# Tuning a minibinder against a bacterial DinB family protein

The binder in this study covered a largely hydrophobic strip of a bacterial DinB family protein: a proline-rich loop, a short helical stretch and a second loop, with an arginine at each end.

Target sequence: MPAFLHEPAVRDALKQRVARLRPDATHRWGQMTVDQMLWHVNSGLESSLGRFAVKEQRLPLPNAVVKFLVFNLPWRRGKTPTAPEFVARDRYDFERERERLLGLIDEVTAKPVDSPWPASSFMGPMSGRDWMRMHARHLDHHLAQFGE

Starting binder: GVEELVAIIYAIAEKAFEDELSEEEADELFEENEEKYILILSKFSPEEKEKFLKKLEKKLEKLIKKFGYKI

On the target, the first loop ran from R58 to P62, the helical stretch included A64, V65, F68, L69 and N72, and the second loop held L73, P74 and R76. The binder was a three-helix protein of 71 residues.

Every structure and binding outcome here came from computation, with no experiments behind it. A script chose the binder substitutions, and each mutant was built from and compared with the best design so far, called the reference.

## 1. K49T

K49, in the binder's third helix, rested against target L73. The K49T mutant was predicted to bind better and became the reference.

The threonine only grazed L73, so the contacts did not explain the gain. Removing a positive charge from the region of target R76 may have helped.

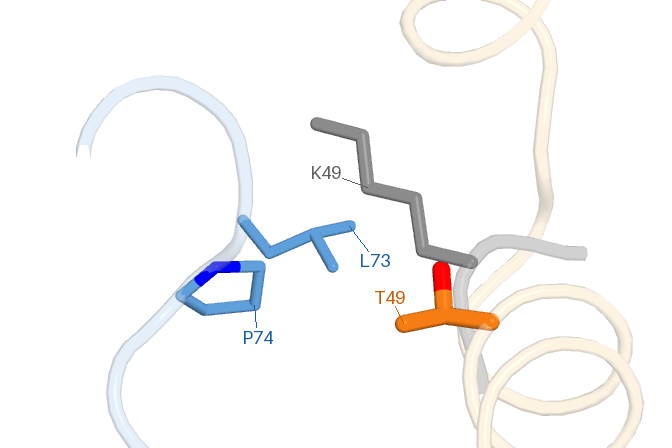
K49T near target L73 and P74, with the old side chain in gray, the new one in orange and target residues in blue. Throughout, dashed lines are the polar contacts of just the one model drawn; the discussion ignores those that don't recur across predictions.

## 2. A26E and E50Q

Binder A26, in helix 2, packed against target P62, while E50, in helix 3, formed a salt bridge with target R76. The prediction for this pair was weaker binding, and it was dropped.

E26 kept the proline contact and paired with target R58, but Q50 hardly reached R76. Binder E23 also came near the like-charged target E56, and binder E34 left target F68. The new salt bridge apparently could not offset these changes.

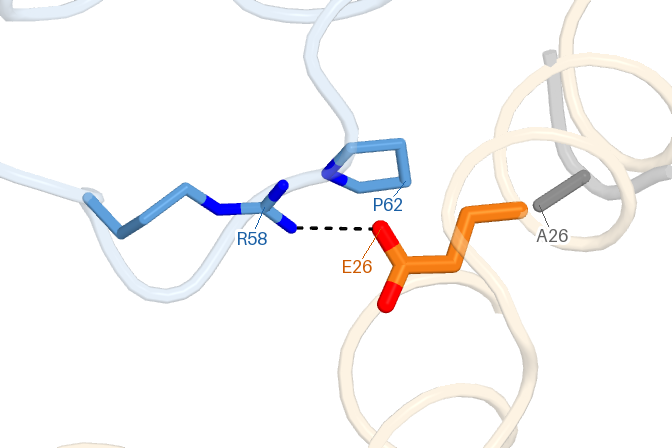
A26E beside target R58 and P62.

## 3. I9V and F30Y

I9, in the binder's first helix, touched target V65. F30, in the second, lay across target A64, V65 and F68. Against the reference, the mutant was computed to be far weaker and was discarded.

No reliable binding arrangement emerged. Valine shortens a hydrophobic side chain and tyrosine brings a hydroxyl to a nonpolar patch, so either could have been responsible.

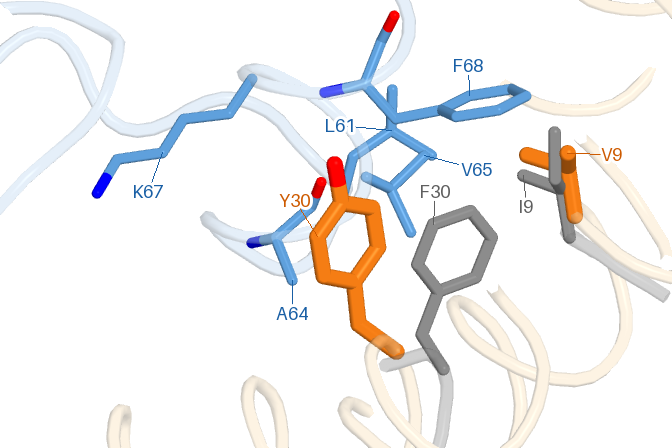
F30Y and I9V laid onto the earlier pose, with target L61, A64, V65, K67 and F68.

## 4. E34L and L56D

Binder E34 leaned on target F68 from helix 2, and binder L56 met target L69 from helix 3. This was probably a far worse binder, by the prediction, and it went no further.

The model could not place it with confidence. Putting a charged aspartate against a leucine seemed the likelier problem, though neither substitution was tested alone.

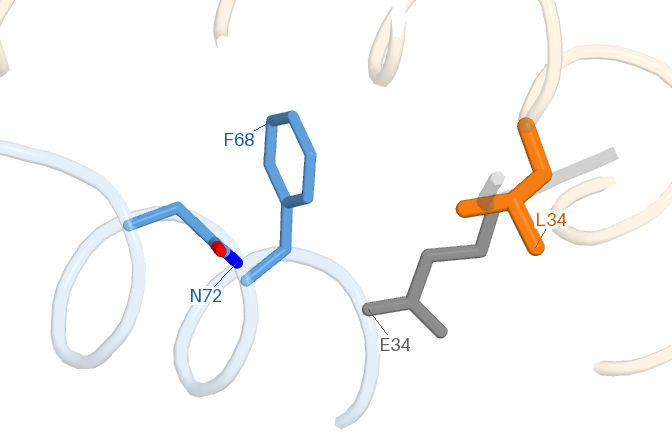
E34L laid onto the earlier pose, with target F68 and N72.

## 5. F30I

This mutant changed only binder F30, the ring covering target A64, V65 and F68. Predicted affinity fell sharply, and the phenylalanine stayed.

There was no dependable pose to inspect. Isoleucine is also hydrophobic, so the site seemed to need more than that, perhaps the reach and flat shape of phenylalanine.

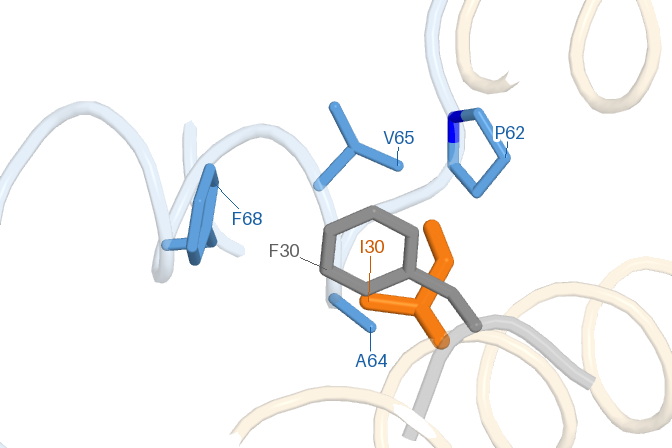
F30I laid onto the earlier pose, with target P62, A64, V65 and F68.

## 6. I71R

I71, the binder's last residue, sat in a loop against target L59 and P60. The I71R mutant was predicted to bind about equally well, leaving the reference in place.

The arginine lay against target R58 instead. A chain end probably had enough freedom to accommodate even a like charge.

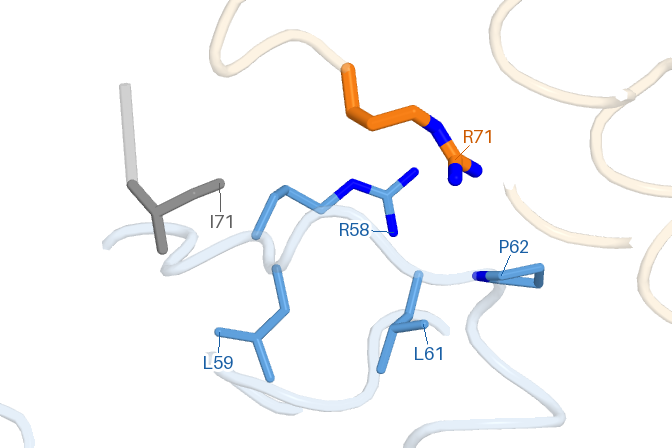
I71R with target R58, L59, L61 and P62, the old binder laid onto the new pose.

## 7. Y37E

Binder Y37 was another helix 2 residue gathered around target F68. Here the computed result was much weaker binding, and the substitution was rejected.

The complex had no convincing pose. Glutamate probably made a poor neighbor for F68, replacing a broad aromatic face with a charge that prefers water.

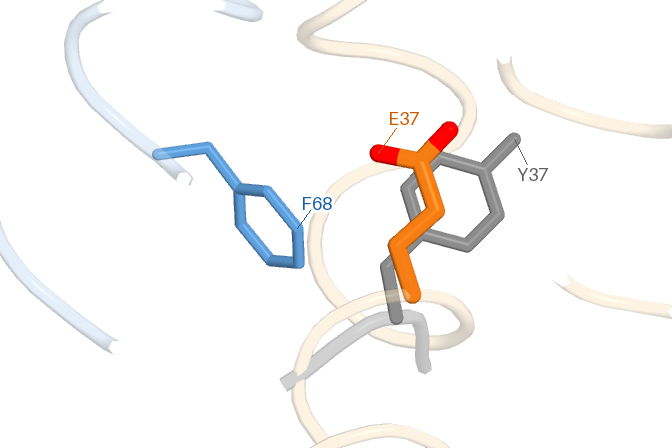
Y37E laid onto the earlier pose, with target F68.

## 8. F30Y and L41M

Binder F30 covered target A64, V65 and F68, and L41, farther along helix 2, touched target F68, N72 and L73. Next to the reference, this pair was predicted to be far weaker and was set aside.

Again the placement was uncertain. Both mutants containing F30Y had fared badly, casting suspicion on the hydroxyl, but each carried a second substitution.

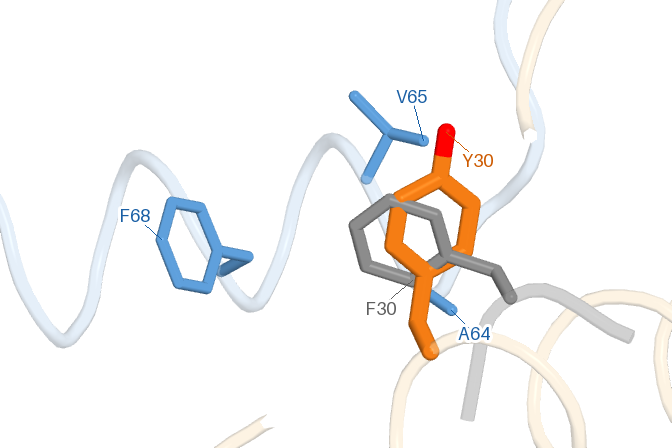
F30Y with target A64, V65 and F68.

## 9. L63F

Binder L63, in helix 3, only brushed target P60. The model rated L63F a roughly neutral change, so it was not kept.

The phenylalanine packed against P60, and the pose shifted. Aromatic rings often sit well on prolines, but this contact brought no clear predicted benefit.

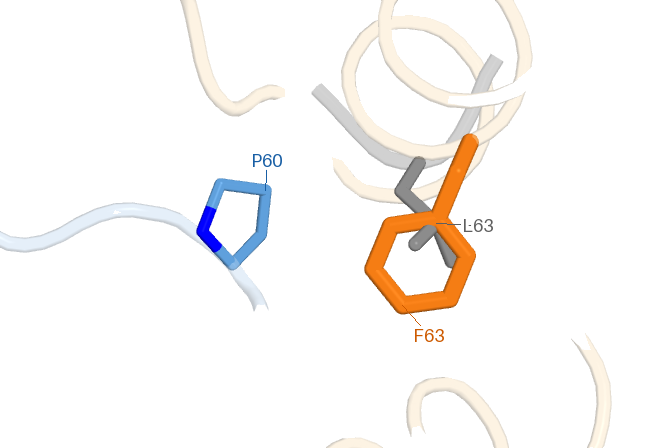
L63F beside target P60.

## 10. A16R and L60V

A16, in binder helix 1, had no consistent target contact, while L60, in helix 3, packed against target P60 and L61. Predicted affinity improved, and both substitutions entered the reference.

V60 held the same contacts, binder F17 gained target L61, and binder I71 gained target R58. R16 sat near R58 too, an unpromising pairing of like charges. The smaller valine may have let the target loop settle closer, but neither substitution could be credited alone.

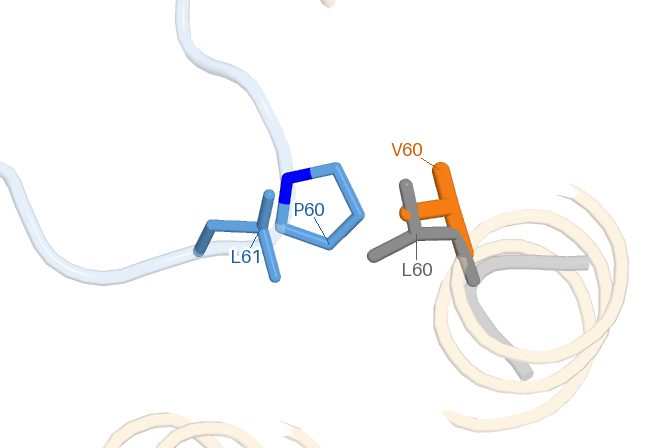
L60V with target P60 and L61.

## 11. E14N

Binder E14, in helix 1, made no lasting contact with the target. The E14N mutant was expected to bind about as well, and the reference stood.

The asparagine made none either, so losing this charge probably mattered little to the interface.

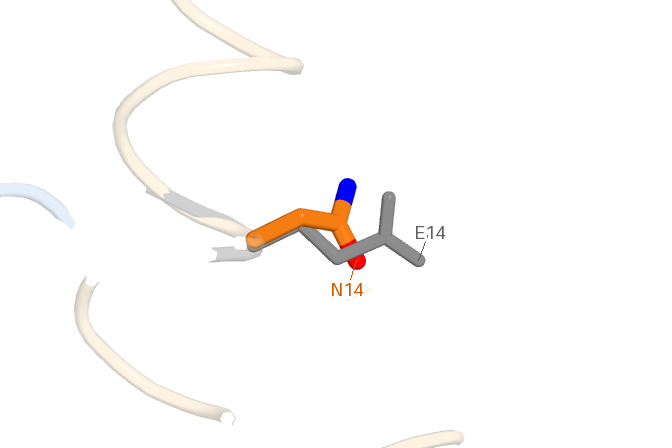
E14N, with no target residue close enough to draw.

## 12. T49V and L63F

In the current reference, binder T49 rested on target P74 and binder L63 on target P60. The modelled outcome was weaker binding, and neither substitution was adopted.

V49 just skimmed target L73, while F63 stayed on P60. Binder L53 gained L73, but binder I64 lost P60 and binder I71 lost target R58. L63F had been neutral alone, which pointed toward T49V, although that test used an earlier reference.

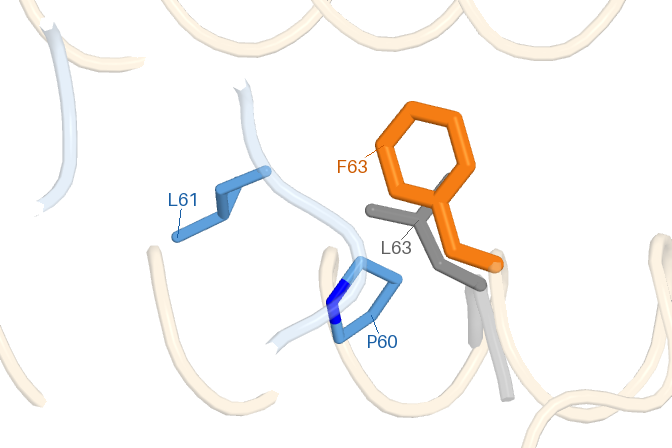
L63F with target P60 and L61.

## 13. I38Q and I71Q

Binder I38, in helix 2, packed against target F68 and N72, and binder I71 against target R58 and L59. Compared with the reference, predicted binding was weaker, so both isoleucines remained.

Q38 hydrogen-bonded to N72 but no longer packed on F68, and Q71 had no regular contact. Binder R16 gained hydrogen bonds to the target's first-loop backbone, while binder L5, F17 and L63 lost contacts with target F68, L61 and P60, respectively. The polar gains seemingly did not repay the lost packing.

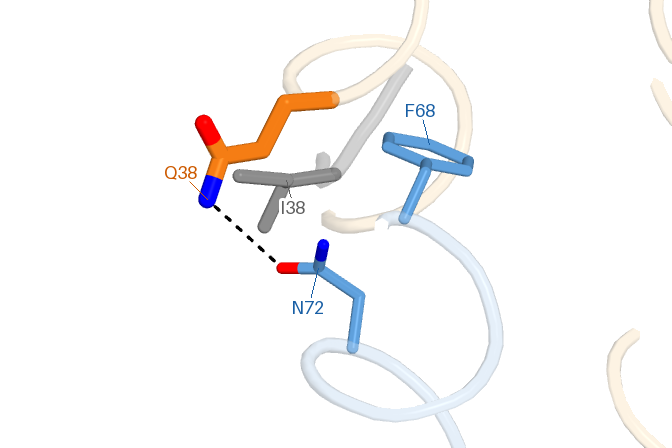
I38Q with target F68 and N72.

## 14. L63P and Y69L

Binder L63 touched target P60, whereas Y69, late in helix 3, had no stable target contact. The prediction marked this as a worse binder, and it was left behind.

P63 still touched P60, and L69 reached target Q57, P84 and F122. However, binder I64 lost P60 and binder I71 lost target R58. Proline disrupts helical hydrogen bonding and may have disturbed this end of the binder.

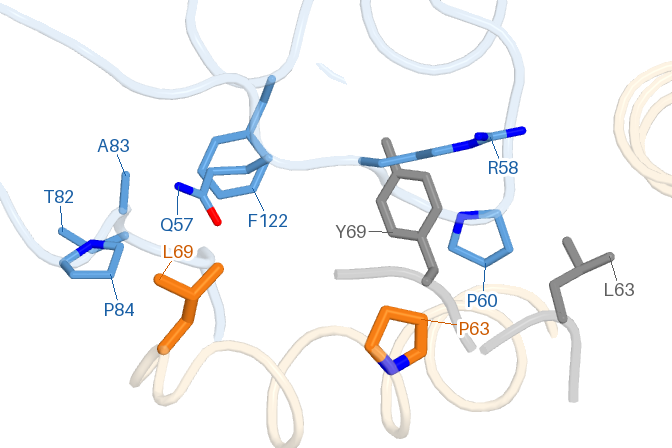
Y69L and L63P with target Q57, R58, P60, T82, A83, P84 and F122, the old binder laid onto the new pose.

## 15. A13S and L53F

Binder A13, in helix 1, touched target L61, and binder L53, in helix 3, lay against target R76. Computed affinity rose, making this mutant the reference.

S13 kept its contact, while F53 spanned target L73 as well as R76. An aromatic ring suits both a leucine and an arginine's flat charged group, so L53F offered a plausible explanation, though it was never separated from A13S.

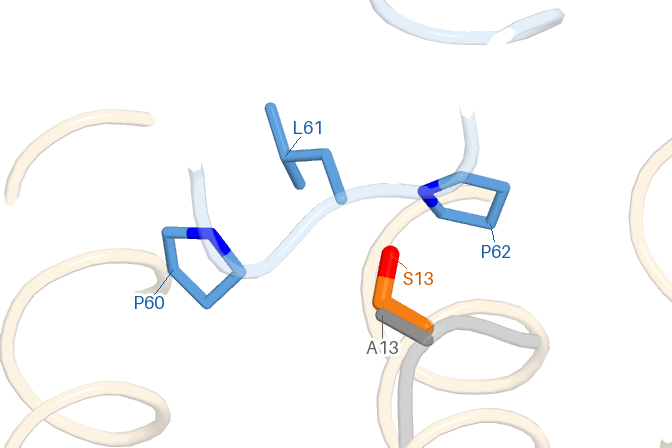
A13S with target P60, L61 and P62.

## 16. T49K

This substitution restored the original lysine in place of binder T49, which sat on target P74. The T49K mutant was predicted to bind worse, and threonine was retained.

Lysine also touched P74, but binder S13 lost target L61 and binder E23 lost a hydrogen bond to target N63. The result agreed with the first mutant, suggesting that a long, positive side chain suited this spot less well.

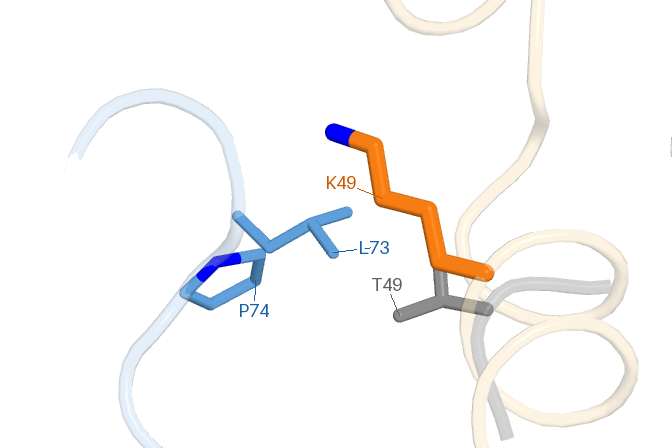
T49K with target L73 and P74.

## 17. F17N and I71L

Binder F17, in helix 1, covered target P60 and L61, and binder I71 touched target R58 and P60. Predicted binding came out about the same, so the reference held.

N17 hydrogen-bonded to the P60 backbone, and L71 packed on target L59 and P60. Binder R16 bonded to the backbone of those same residues and binder F53 gained target P74, while binder E23 lost a hydrogen bond to target N63. Backbone bonding may have compensated for the missing ring.

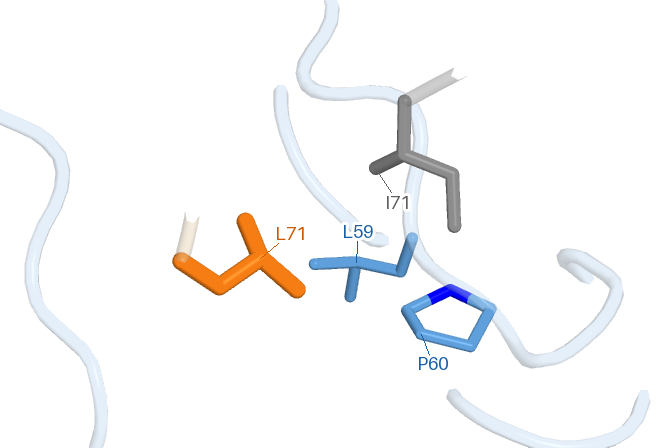
I71L with target L59 and P60, the old binder laid onto the new pose.

## 18. F17N and I38V

The same substitution of binder F17, over target P60 and L61, was paired with shortening binder I38, which touched target F68 and N72. The mutant was computed to be equivalent to the reference and was not carried forward.

N17 and R16 again bonded to the target backbone, and binder F53 reached target P74. Binder V60 lost target P60, and binder I71 lost target R58. V38 gave up N72 but, unlike glutamine earlier, kept packing on F68, perhaps the more valuable contact.

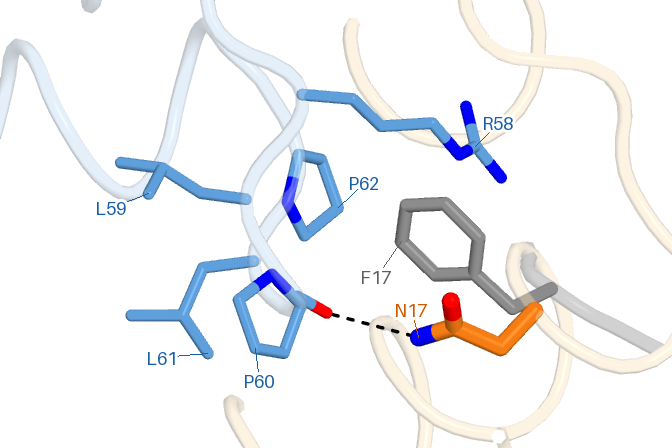
F17N with target R58, L59, P60, L61 and P62.

## 19. F30H and E31L

Binder F30 lay over target A64, V65 and F68, with its neighbor E31 also touching A64. The prediction indicated a far worse binder, and the reference was kept.

No trustworthy pose was found. Histidine's smaller, polar ring probably fitted the patch poorly, in line with the other F30 mutants, though E31L may have contributed.

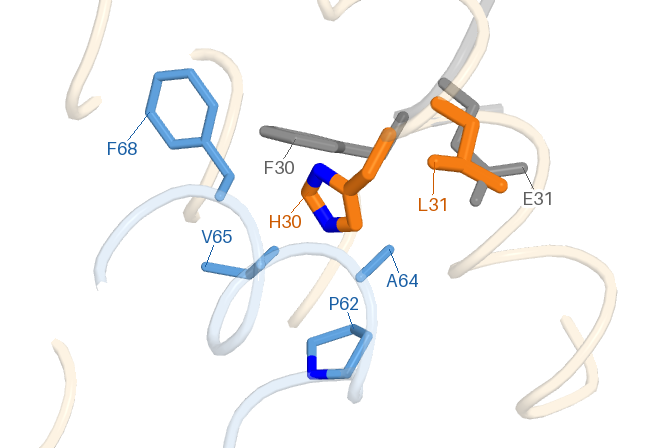
F30H and E31L with target P62, A64, V65 and F68.

## What the predictions favor

The best design overall was mutant 15, which carried A13S, A16R, K49T, L53F and L60V. It had a confidently modelled interface and was predicted to bind far better than the start.

Final binder: GVEELVAIIYAISEKRFEDELSEEEADELFEENEEKYILILSKFSPEETEKFFKKLEKKVEKLIKKFGYKI

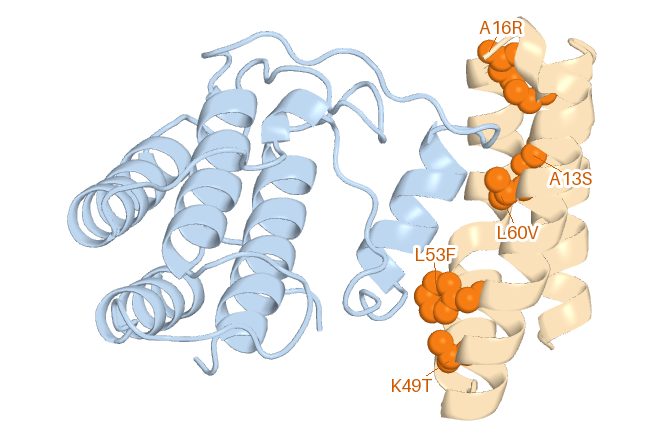
The final complex, with the target in pale blue, the binder in pale orange and side chains that differ from the start as orange spheres.

The predictions favored nonpolar cover for the target's helical stretch, especially F68. Binder F30 and Y37 had the clearest support, since replacing either alone caused a large predicted loss. Binder I38, L41, F52 and L56 extended that cover across target F68, L69 and L73. Mutants that brought polar groups to binder positions 30, 37, 38 or 56 all fared worse, though most carried a second substitution.

At the target's second loop, the predictions preferred threonine to lysine at binder position 49. The best design also placed F53 against target L73 and R76, with E50 and E57 forming salt bridges to that arginine.

The first loop appeared more forgiving. Binder F17, V60, L63 and I64 packed around target P60, but asparagine at 17 and arginine or leucine at 71 were tolerated. Nearby, binder E23 paired with target R58, and binder D27 bonded to the backbone of target N63 and A64.

Overall, the predictions favored keeping the aromatic center and refining its edges, while avoiding charge against the hydrophobic strip, proline within helix 3, and new polar contacts bought at the expense of packing on target F68.